The target is a DUF6881 domain-containing protein from Xanthomonadaceae, and the binder is a 65-residue minibinder.

Target sequence: MKYVKVKWIHDFLDEPIELYSELDDQLWEKRKIEIYADGRRDFASKAQSSGSAKLSICQLPPSAEISLDPQFIVLPLSAKSFEELWSAAVGRVAK

Starting binder sequence: SNLPYTEEELQEIADELFEYVKEDGITTVEELEREFQRYRKNIAKQPKKVRKRILELLKELIAAQ

Here is the predicted structure of the unmutated complex.
């Protein structure tokens, strides 16, 4: 699995500002976490989701291609950091 | 370099995205153009050339309804 963090710069009030992706070897998104400006979190996988979060319907381009668009800032993400965020997001919905 | 898509692959992406467009209650080309930028998160942050072609295919799908 590969892990990617993308900051999304936009003027929407109701769209995420950070997108976290778990990707398979073919760059298909298997799990996603969406973070909003107010700290709200949503998540998506094939098995479960919250809010309006949905997995990408196509493969992610390489990070260099994403970074060509100034609205996106690609940052490193570890598997451990992703799992911690995932567990917190899923546990928060269950409460 | 980028992830090139065939027209068939772009149509498959547009067909799947169109289900989300319908779920969101978007039924006109004007609405679609206004709201399309939100779908950047759903099409994996694809570059502008890919996004533009997907938008054109979605307009055709709306017109065919």
């Amino acid at each position: 699995m590969k892990y990617v963090k993308v900051k999304w710069i936009h003027d929407f009030l109701d769209e995420p500002i950070e997108l976290y992706s778990e990707l398979d070897d073919q760059l298909w998104e298997k799990r996603k976490i969406e973070i909003y400006a107010d700290g709200r979190r949503d998540f998506a996988s094939k098995a479960q989701s919250s809010g309006s979060a949905k997995l990408s319907i196509c493969q992610l381009p390489p990070s260099a291609e994403i970074s060509l668009d100034p609205q996106f800032i690609v940052l490193p993400l570890s598997a451990k950091s992703f799992e911690e965020l995932w567990s917190a997001a899923v546990g928060r919905v269950a409460k | 370099s980028n992830l090139p898509y065939t027209e068939e692959e772009l149509q498959e992406i547009a067909d799947e995205l169109f289900e989300y467009v319908k779920e969101d209650g978007i039924t006109t080309v004007e609405e679609l153009e206004r709201e399309f930028q939100r779908y950047r998160k759903n099409i994996a942050k694809q570059p502008k050339k890919v996004r533009k072609r997907i938008l054109e295919l979605l307009k055709e799908l709306i017109a065919a309804q």

Both the structures and the binding outcomes below are computed, not measured: each outcome is a judgement of how good the interface looks in a predicted structure.

**Step 1: R40K, N42H, K45F**

The starting design serves as the first reference, meaning the best design so far. Three substitutions were made in the binder. R40, on helix 2, hydrogen-bonded to target Q71. N42, near the end of that helix, shared a backbone-to-backbone hydrogen bond with target I57. K45, in the loop that follows, lay against target V6, L60, I66 and F72.

In our computational screen, the trio was predicted to strengthen binding, so all three became part of the reference. F45 now sat among V6, L19, I66 and F72. K40 kept the Q71 bond and also touched W8 and F72, while H42 kept its backbone bond and reached K54. An aromatic ring probably suits that greasy pocket better than a lysine, though the three changes weren't separated.

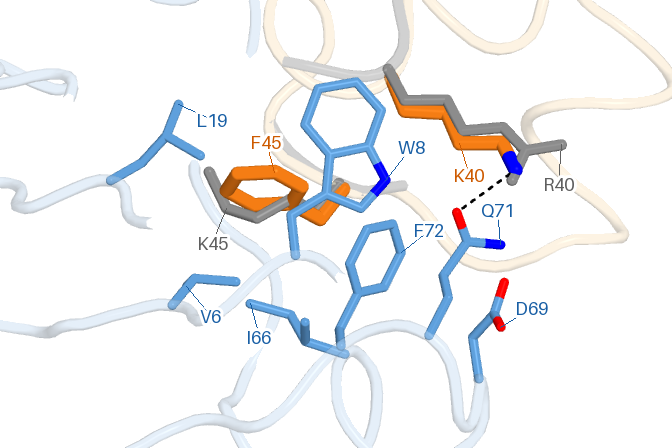
Close-up of R40K and K45F, with the old side chains in gray, the new ones in orange and target residues including W8, L19, I66, Q71 and F72 in blue. Each close-up shows one of several predicted models, with close polar atoms joined by dashes; the text follows the consensus of the predictions, so the two can differ.

**Step 2: Y5M, E23K, R38H**

Y5, in the binder's N-terminal loop, made slight contact with target C58 and Q59. E23, on helix 1, sat loosely near target K54. R38, on helix 2, lay against F12 and E15 and formed salt bridges with D14 and E15.

In this model, the combination appears to leave the binder worse at binding the target, and the reference stood. M5 and K23 had no steady contact with the target. H38 still touched F12 and E15 and hydrogen-bonded to E15, but the salt bridges were gone. Weaker charge pairing with the target's two acids is a likely contributor.

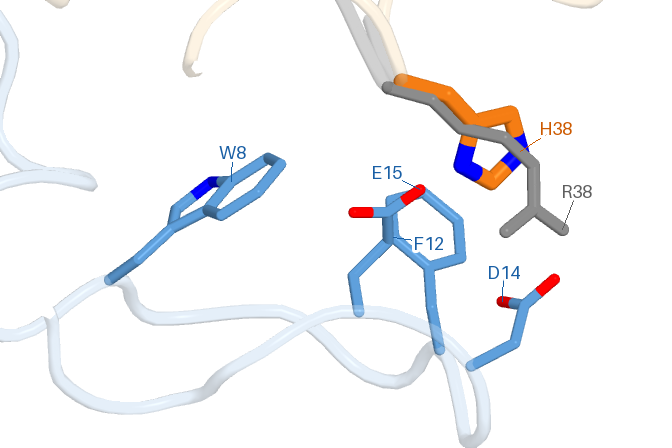
Close-up of R38H, with target residues W8, F12, D14 and E15.

**Step 3: H42N, A44G**

H42 touched target K54 while its backbone bonded to that of I57. A44, in the loop after helix 2, rested against target C58 and L60.

The variant carrying both substitutions is predicted to gain affinity, and it became the new reference. N42 gave up the K54 contact but kept the backbone bond. G44 lost its side-chain contacts, and its backbone now hydrogen-bonded to S56, replacing a similar bond from K41's backbone. Having no side chain, glycine may let the loop sit closer to the target here, but the contacts alone don't settle which substitution helped.

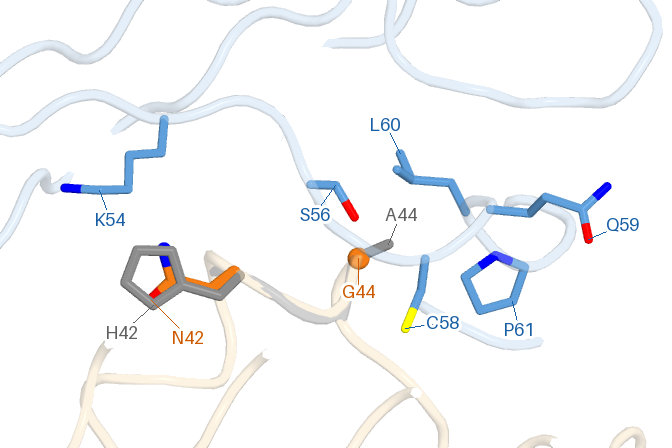
Close-up of H42N and A44G, with target residues including K54, S56, C58 and L60.

**Step 4: Q37N, K41E, F45M**

Q37, on helix 2, touched target F12. K41, on the same helix, lay against W8 and P16, formed a salt bridge with E15, and bonded through its backbone to K32. F45 filled the pocket of V6, L19, L60, I66 and F72.

The predicted binding call for this trio against the target is a loss, and a large one, so the reference was unchanged. N37 kept F12, and M45 kept everything but L19. E41 found a salt bridge with K32 but sat close to E15 and E34. Repulsion between those acids could account for much of the damage, though M45 may share the blame.

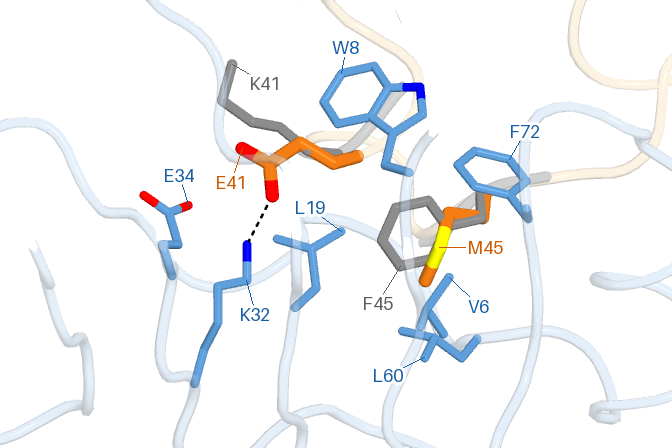
Close-up of K41E and F45M, with target residues including W8, K32, E34, L60 and F72.

**Step 5: E16M, R38Y**

E16, on helix 1, touched target I57. R38 still held F12 and E15, with salt bridges to D14 and E15.

In our computational screen, the pair was predicted to weaken binding badly, and the reference carried on as before. M16 still met I57, and Y38 still lay against F12 and E15. What disappeared was the charge pairing, since tyrosine is neutral. That is the clearest difference, although a contribution from E16M can't be excluded.

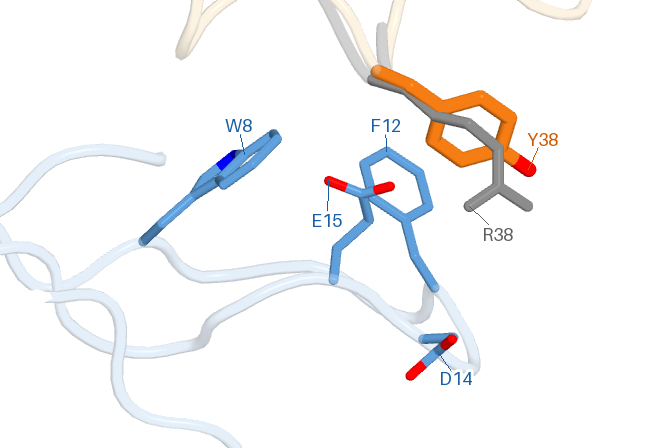
Close-up of R38Y, with target residues W8, F12, D14 and E15.

**Step 6: K40T, N42S, R51N**

K40 touched target W8, Q71 and F72 and hydrogen-bonded to Q71. N42 had its backbone bond to I57. R51, on helix 3, formed a salt bridge with target D69.

In this model, the three together appear to leave the binder about as good at binding the target as before, so none was carried forward. T40 made only glancing contact, and N51 made none that was steady. S42 kept the backbone bond. Elsewhere, Q37 picked up a hydrogen bond to Q71 and K41 reached L19, which might have offset the losses.

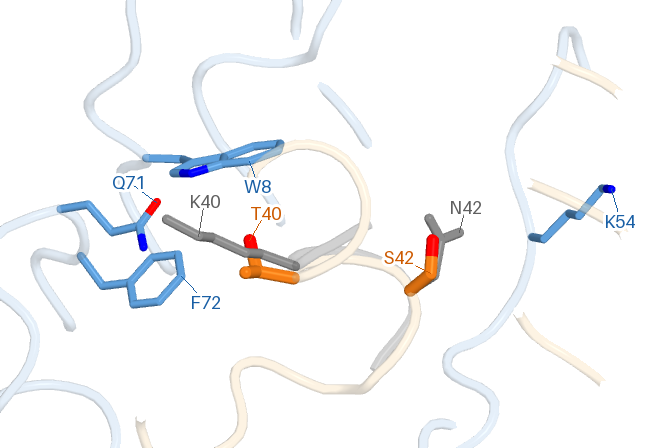
Close-up of K40T and N42S, with target residues W8, K54, Q71 and F72.

**Step 7: R38K, Q46M, P47I**

R38 had its contacts and salt bridges at F12, D14 and E15. Q46, in the loop after helix 2, touched target P61, and its side chain hydrogen-bonded to the backbone of Q59. P47, next along, was only loosely near P61 and E65.

The triple variant is predicted to lose a great deal of affinity, and the reference held. K38 touched E15 alone, with no salt bridge modelled. M46 moved to C58 and lost the bond to Q59, while I47 settled against E65. Methionine can't replace glutamine's side-chain hydrogen bond, which may be part of the cost, but the three effects are tangled.

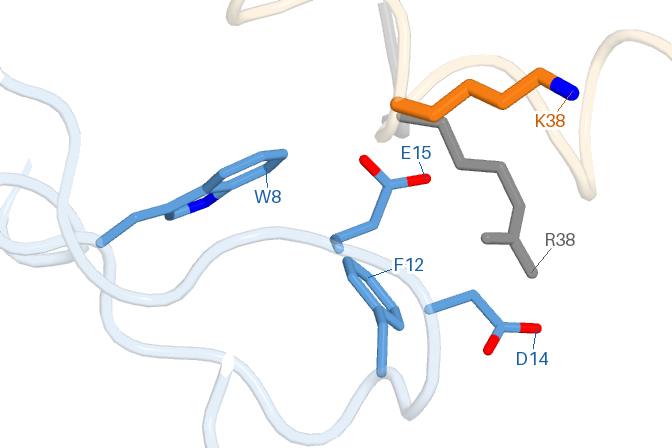
Close-up of R38K, with target residues W8, F12, D14 and E15.

**Step 8: K41E, F45V**

K41 again started with W8, P16, the E15 salt bridge and the backbone bond to K32. F45 again started in the pocket of V6, L19, L60, I66 and F72.

The predicted binding call for this pair against the target is a heavy loss, and the reference was kept. E41 touched W8, P16 and L19 and paired with K32, but lay close to E15 and E34. V45 reached only I66 and F72. An acid beside acids and a side chain too small for its pocket both look unfavorable, and this step can't rank them.

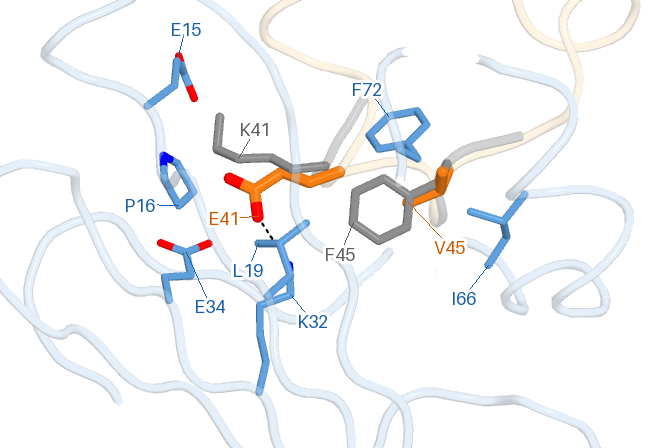
Close-up of K41E and F45V, with target residues including E15, K32, E34, I66 and F72.

**Step 9: E16L, N42D, Q46E**

E16 touched target I57, N42 held its backbone bond to I57, and Q46 touched P61 while bonding to the backbone of Q59.

In our computational screen, this set was predicted to weaken binding by a wide margin, leaving the reference in place. L16 only grazed I57. D42 kept the backbone bond. E46 shifted to C58 and lost the bond to Q59, and K41's backbone bond to K32 also went. The lost bonds fit a weaker interface, but no single substitution can be held responsible.

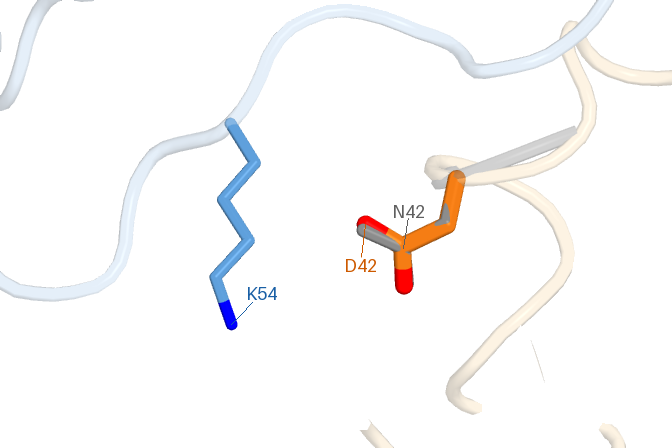
Close-up of N42D, with target residue K54.

**Step 10: Q46R, R51A**

Q46 had its P61 contact and its bond to the Q59 backbone. R51 had its salt bridge with target D69.

In this model, the pair appears to leave the binder far worse at binding the target, and the reference was retained. R46 kept both of Q46's contacts, while A51 touched nothing steadily. K40 swung over to pair with D69 and gave up W8 and Q71. Losing the R51 salt bridge is a poor explanation by itself, because R51N lost it too in step 6 without a net penalty. The contacts leave this result largely unexplained.

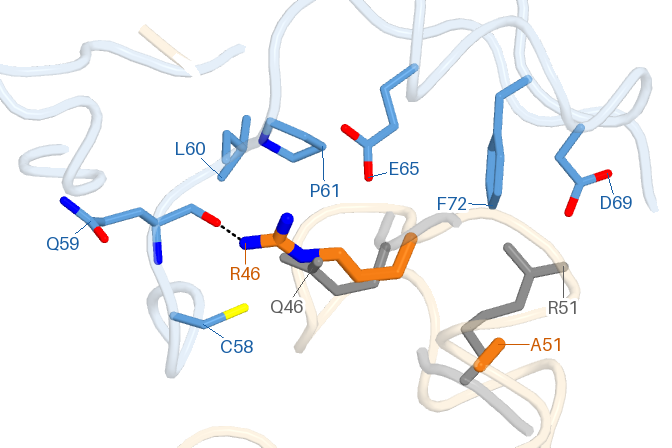
Close-up of Q46R and R51A, with target residues including Q59, P61, E65 and D69.

**Step 11: I43V, G44K**

I43, at the end of helix 2, lay against target I57 and C58. G44 hydrogen-bonded to S56 through its backbone.

The double variant is predicted to lose much of its affinity, so the reference didn't move. V43 kept both of its contacts. K44 gained many: a salt bridge with E29, a hydrogen bond to S21, and contact with S56, C58, Q59 and L60. G44's backbone bond to S56 was lost, however. A long side chain may be too bulky at this spot, whatever partners it finds.

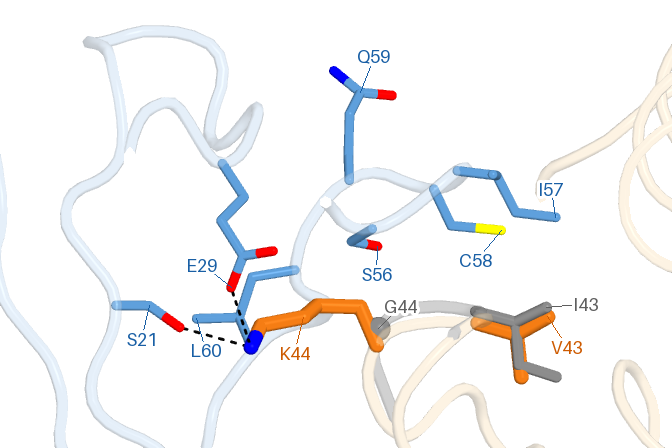
Close-up of I43V and G44K, with target residues including S21, E29, S56, C58 and L60.

**Step 12: E23R, I43Q**

E23 sat loosely by target K54, and I43 rested on I57 and C58.

The predicted binding call for the pair against the target is a large loss, and the reference stayed put. R23 placed a positive charge near the positive K54. Q43 lost I57 and only brushed S56 and C58. Swapping a greasy side chain for a polar one beside I57 is a plausible cause, with the like charges at K54 another.

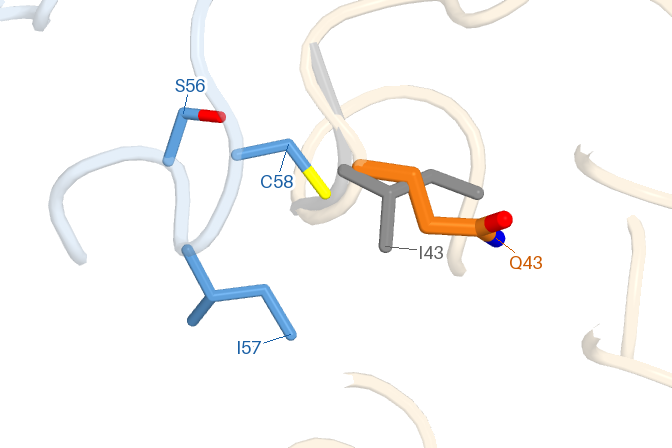
Close-up of I43Q, with target residues S56, I57 and C58.

**Step 13: E16D, Q46H, R51M**

E16 touched target I57, Q46 touched P61 and bonded to the Q59 backbone, and R51 paired with D69.

In our computational screen, the three were predicted to weaken binding severely, and the reference survived. D16, shorter than glutamate, only just reached I57. H46 kept both of Q46's contacts, and M51 had none that lasted. As in step 10, K40 turned to D69 and left W8 and Q71. That shift may matter more than the direct losses, but it's a guess.

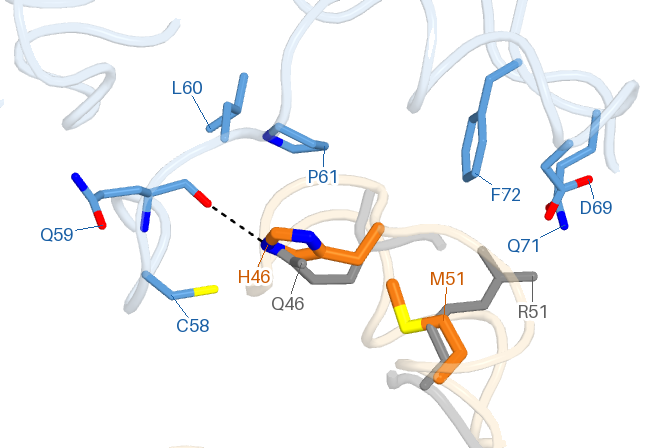
Close-up of Q46H and R51M, with target residues including Q59, P61, D69 and Q71.

**Step 14: K40R, F45N**

K40 touched target W8, Q71 and F72, with a hydrogen bond to Q71. F45 occupied the pocket of V6, L19, L60, I66 and F72.

In this model, the two substitutions appear to leave the binder much worse at binding the target, and neither was kept. R40 paired with D69, bonded to Q71 and touched F72, but left W8. N45 kept only I66 and F72. A small polar side chain is a poor match for a greasy pocket, which probably explains at least part of the drop.

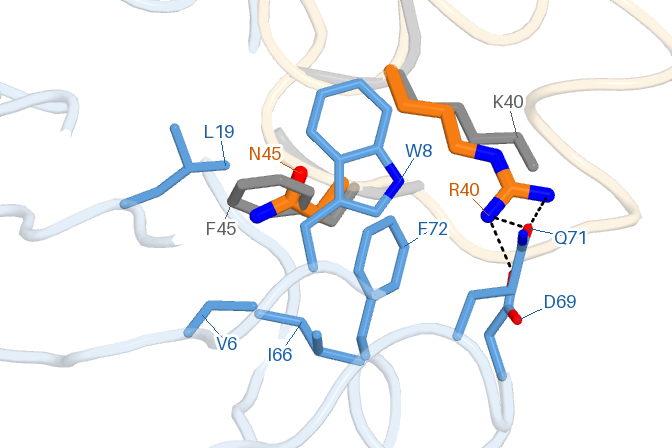
Close-up of K40R and F45N, with target residues including V6, L19, I66, D69 and F72.

**Step 15: Y20E, K40Y, F45Y**

Y20, on helix 1, touched target K54 and I57. K40 and F45 had the same contacts as in step 14.

The triple variant is predicted to gain affinity, and all three substitutions entered the reference. E20 kept K54 but left I57. Y40 lay against Q71 and F72, and Y45 kept all of its pocket except L19. Q37 gained a hydrogen bond to Q71, and K41 reached L19. An acid beside K54 is a sensible charge match, but the gain can't be divided among the three.

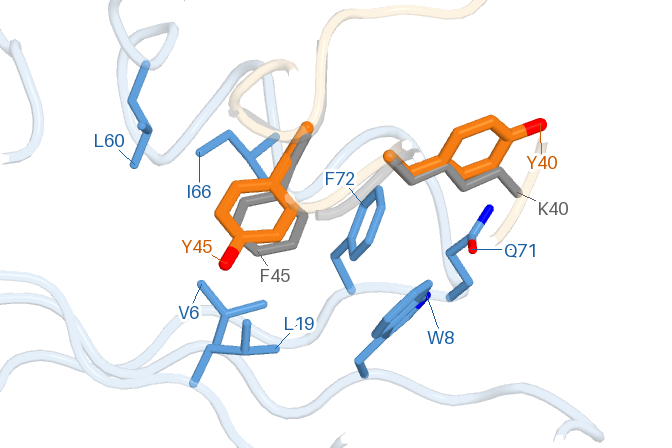
Close-up of K40Y and F45Y, with target residues including V6, W8, L60, Q71 and F72.

**Step 16: L3W, Y40M, G44W**

L3, in the N-terminal loop, had no steady target contact. Y40 touched target Q71 and F72, and G44 had its backbone bond to S56.

The predicted binding call for this trio against the target is a loss, again a large one, so the reference was untouched. W3 still met nothing. M40 exchanged Q71 for W8. W44 touched L23, E29, S56, C58 and L60 and hydrogen-bonded to S56, yet E20 lost K54 and Y45 lost L60. The bulk of W44 may have disturbed its neighbors.

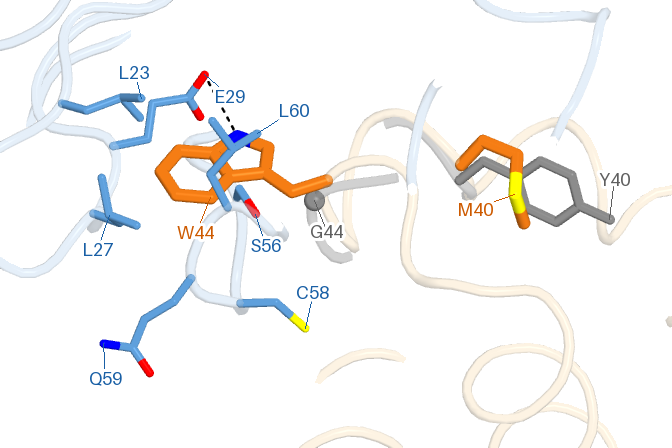
Close-up of Y40M and G44W, with target residues including L23, E29, S56, C58 and L60.

**Step 17: S1N, E20D, Y40F**

S1, at the binder's N-terminus, touched nothing steadily. E20 lay by target K54, and Y40 by Q71 and F72.

In our computational screen, the set was predicted to leave binding about unchanged, so the reference kept its own residues. N1 also made no steady contact. D20 stayed at K54 and formed a salt bridge, and F40 held the same two residues as Y40. Both swaps preserve the basic chemistry, acid for acid and ring for ring, which fits the flat result.

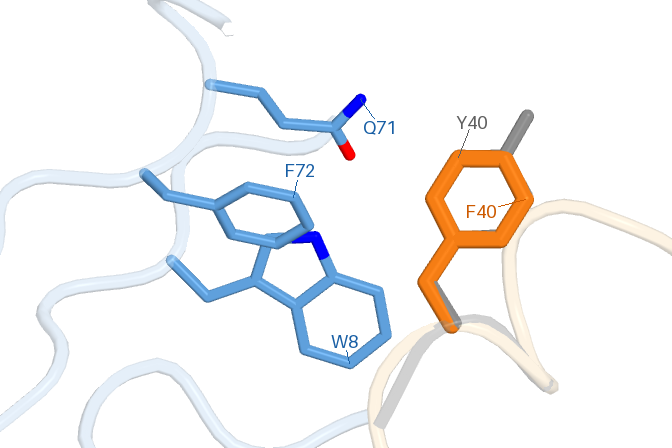
Close-up of Y40F, with target residues W8, Q71 and F72.

**Step 18: S1L, G44M**

S1 was still free of the target, and G44 still bonded to S56 through its backbone.

In this model, the pair appears to leave the binder far worse at binding the target, and the reference remained. L1 found no contact either. M44 reached W8, L19 and F72, but the S56 bond was gone, along with E20's contact with K54 and R38's with F12. Since position 1 met nothing before or after, suspicion falls on the added bulk at 44, without proof.

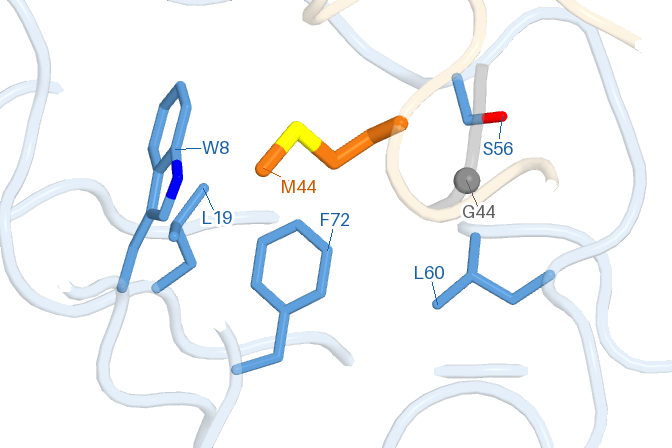
Close-up of G44M, with target residues W8, L19, S56, L60 and F72.

**Step 19: Y5E, I43E, Y45H**

Y5 made slight contact with target C58 and Q59, I43 lay against I57 and C58, and Y45 sat among V6, L60, I66 and F72.

The triple variant is predicted to lose affinity heavily, and the reference stood. The model no longer placed the binder reliably on the target, so the new contacts can't be read. A charge at 43 and a more polar ring at 45, both facing greasy surface, would be expected to hurt.

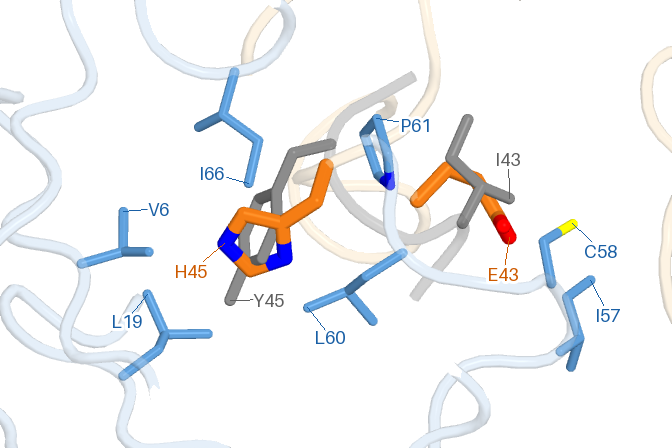
Close-up of I43E and Y45H, with target residues including L19, I57, C58, L60 and I66.

**Where it ended up**

The best design overall is the one from step 15. It differs from the start by Y20E, R40Y, A44G and K45Y, and is predicted to bind far better than the start.

Final binder sequence: SNLPYTEEELQEIADELFEEVKEDGITTVEELEREFQRYYKNIGYQPKKVRKRILELLKELIAAQ

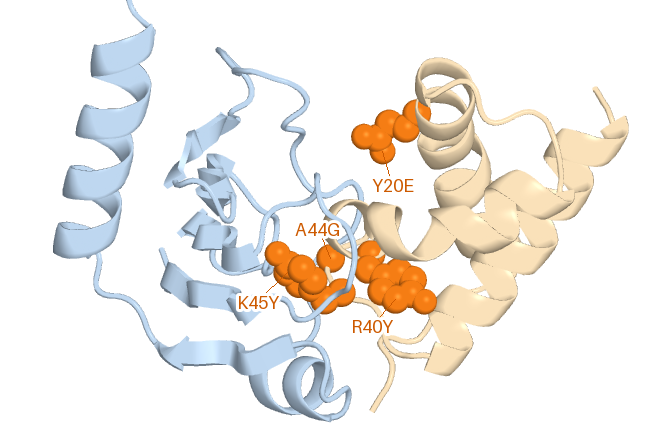
The whole final complex, with the target in pale blue, the binder in pale orange, and the side chains that differ from the start as orange spheres.

**What this target seems to want**

The predictions favor an aromatic side chain at binder position 45, set among target V6, L60, I66 and F72. Phe and Tyr both appeared in improved designs, while Met, Val, Asn and His appeared only in losing ones, always alongside other changes. Position 44 favors glycine: Lys, Trp and Met all came with large losses, even when they added contacts.

Near target D14 and E15, the predictions favor Arg at 38, as His, Lys and Tyr all came with losses. They also favor Lys at 41, where Glu failed twice beside E15 and E34. Around target K54, an acid at 20 looks good, and positive charges at 23 are best avoided.

Ile at 43 suits I57 and C58. Gln and Glu there came with large losses; Val did too, but it kept the contacts, so its own effect is unclear. Gln at 46 and Glu at 16 are also safest left alone, though every test of them was mixed with other changes.

Some positions look more forgiving. Position 40 accepted several residues, with Tyr and Phe looking interchangeable. At 42, the backbone bond to I57 survived every substitution, so the side chain seems to matter less. The salt bridge from R51 to D69 looks dispensable, since one variant without it held level.

The broad lesson is to match greasy with greasy and charge with opposite charge, and not to assume that more contacts mean a better predicted binder.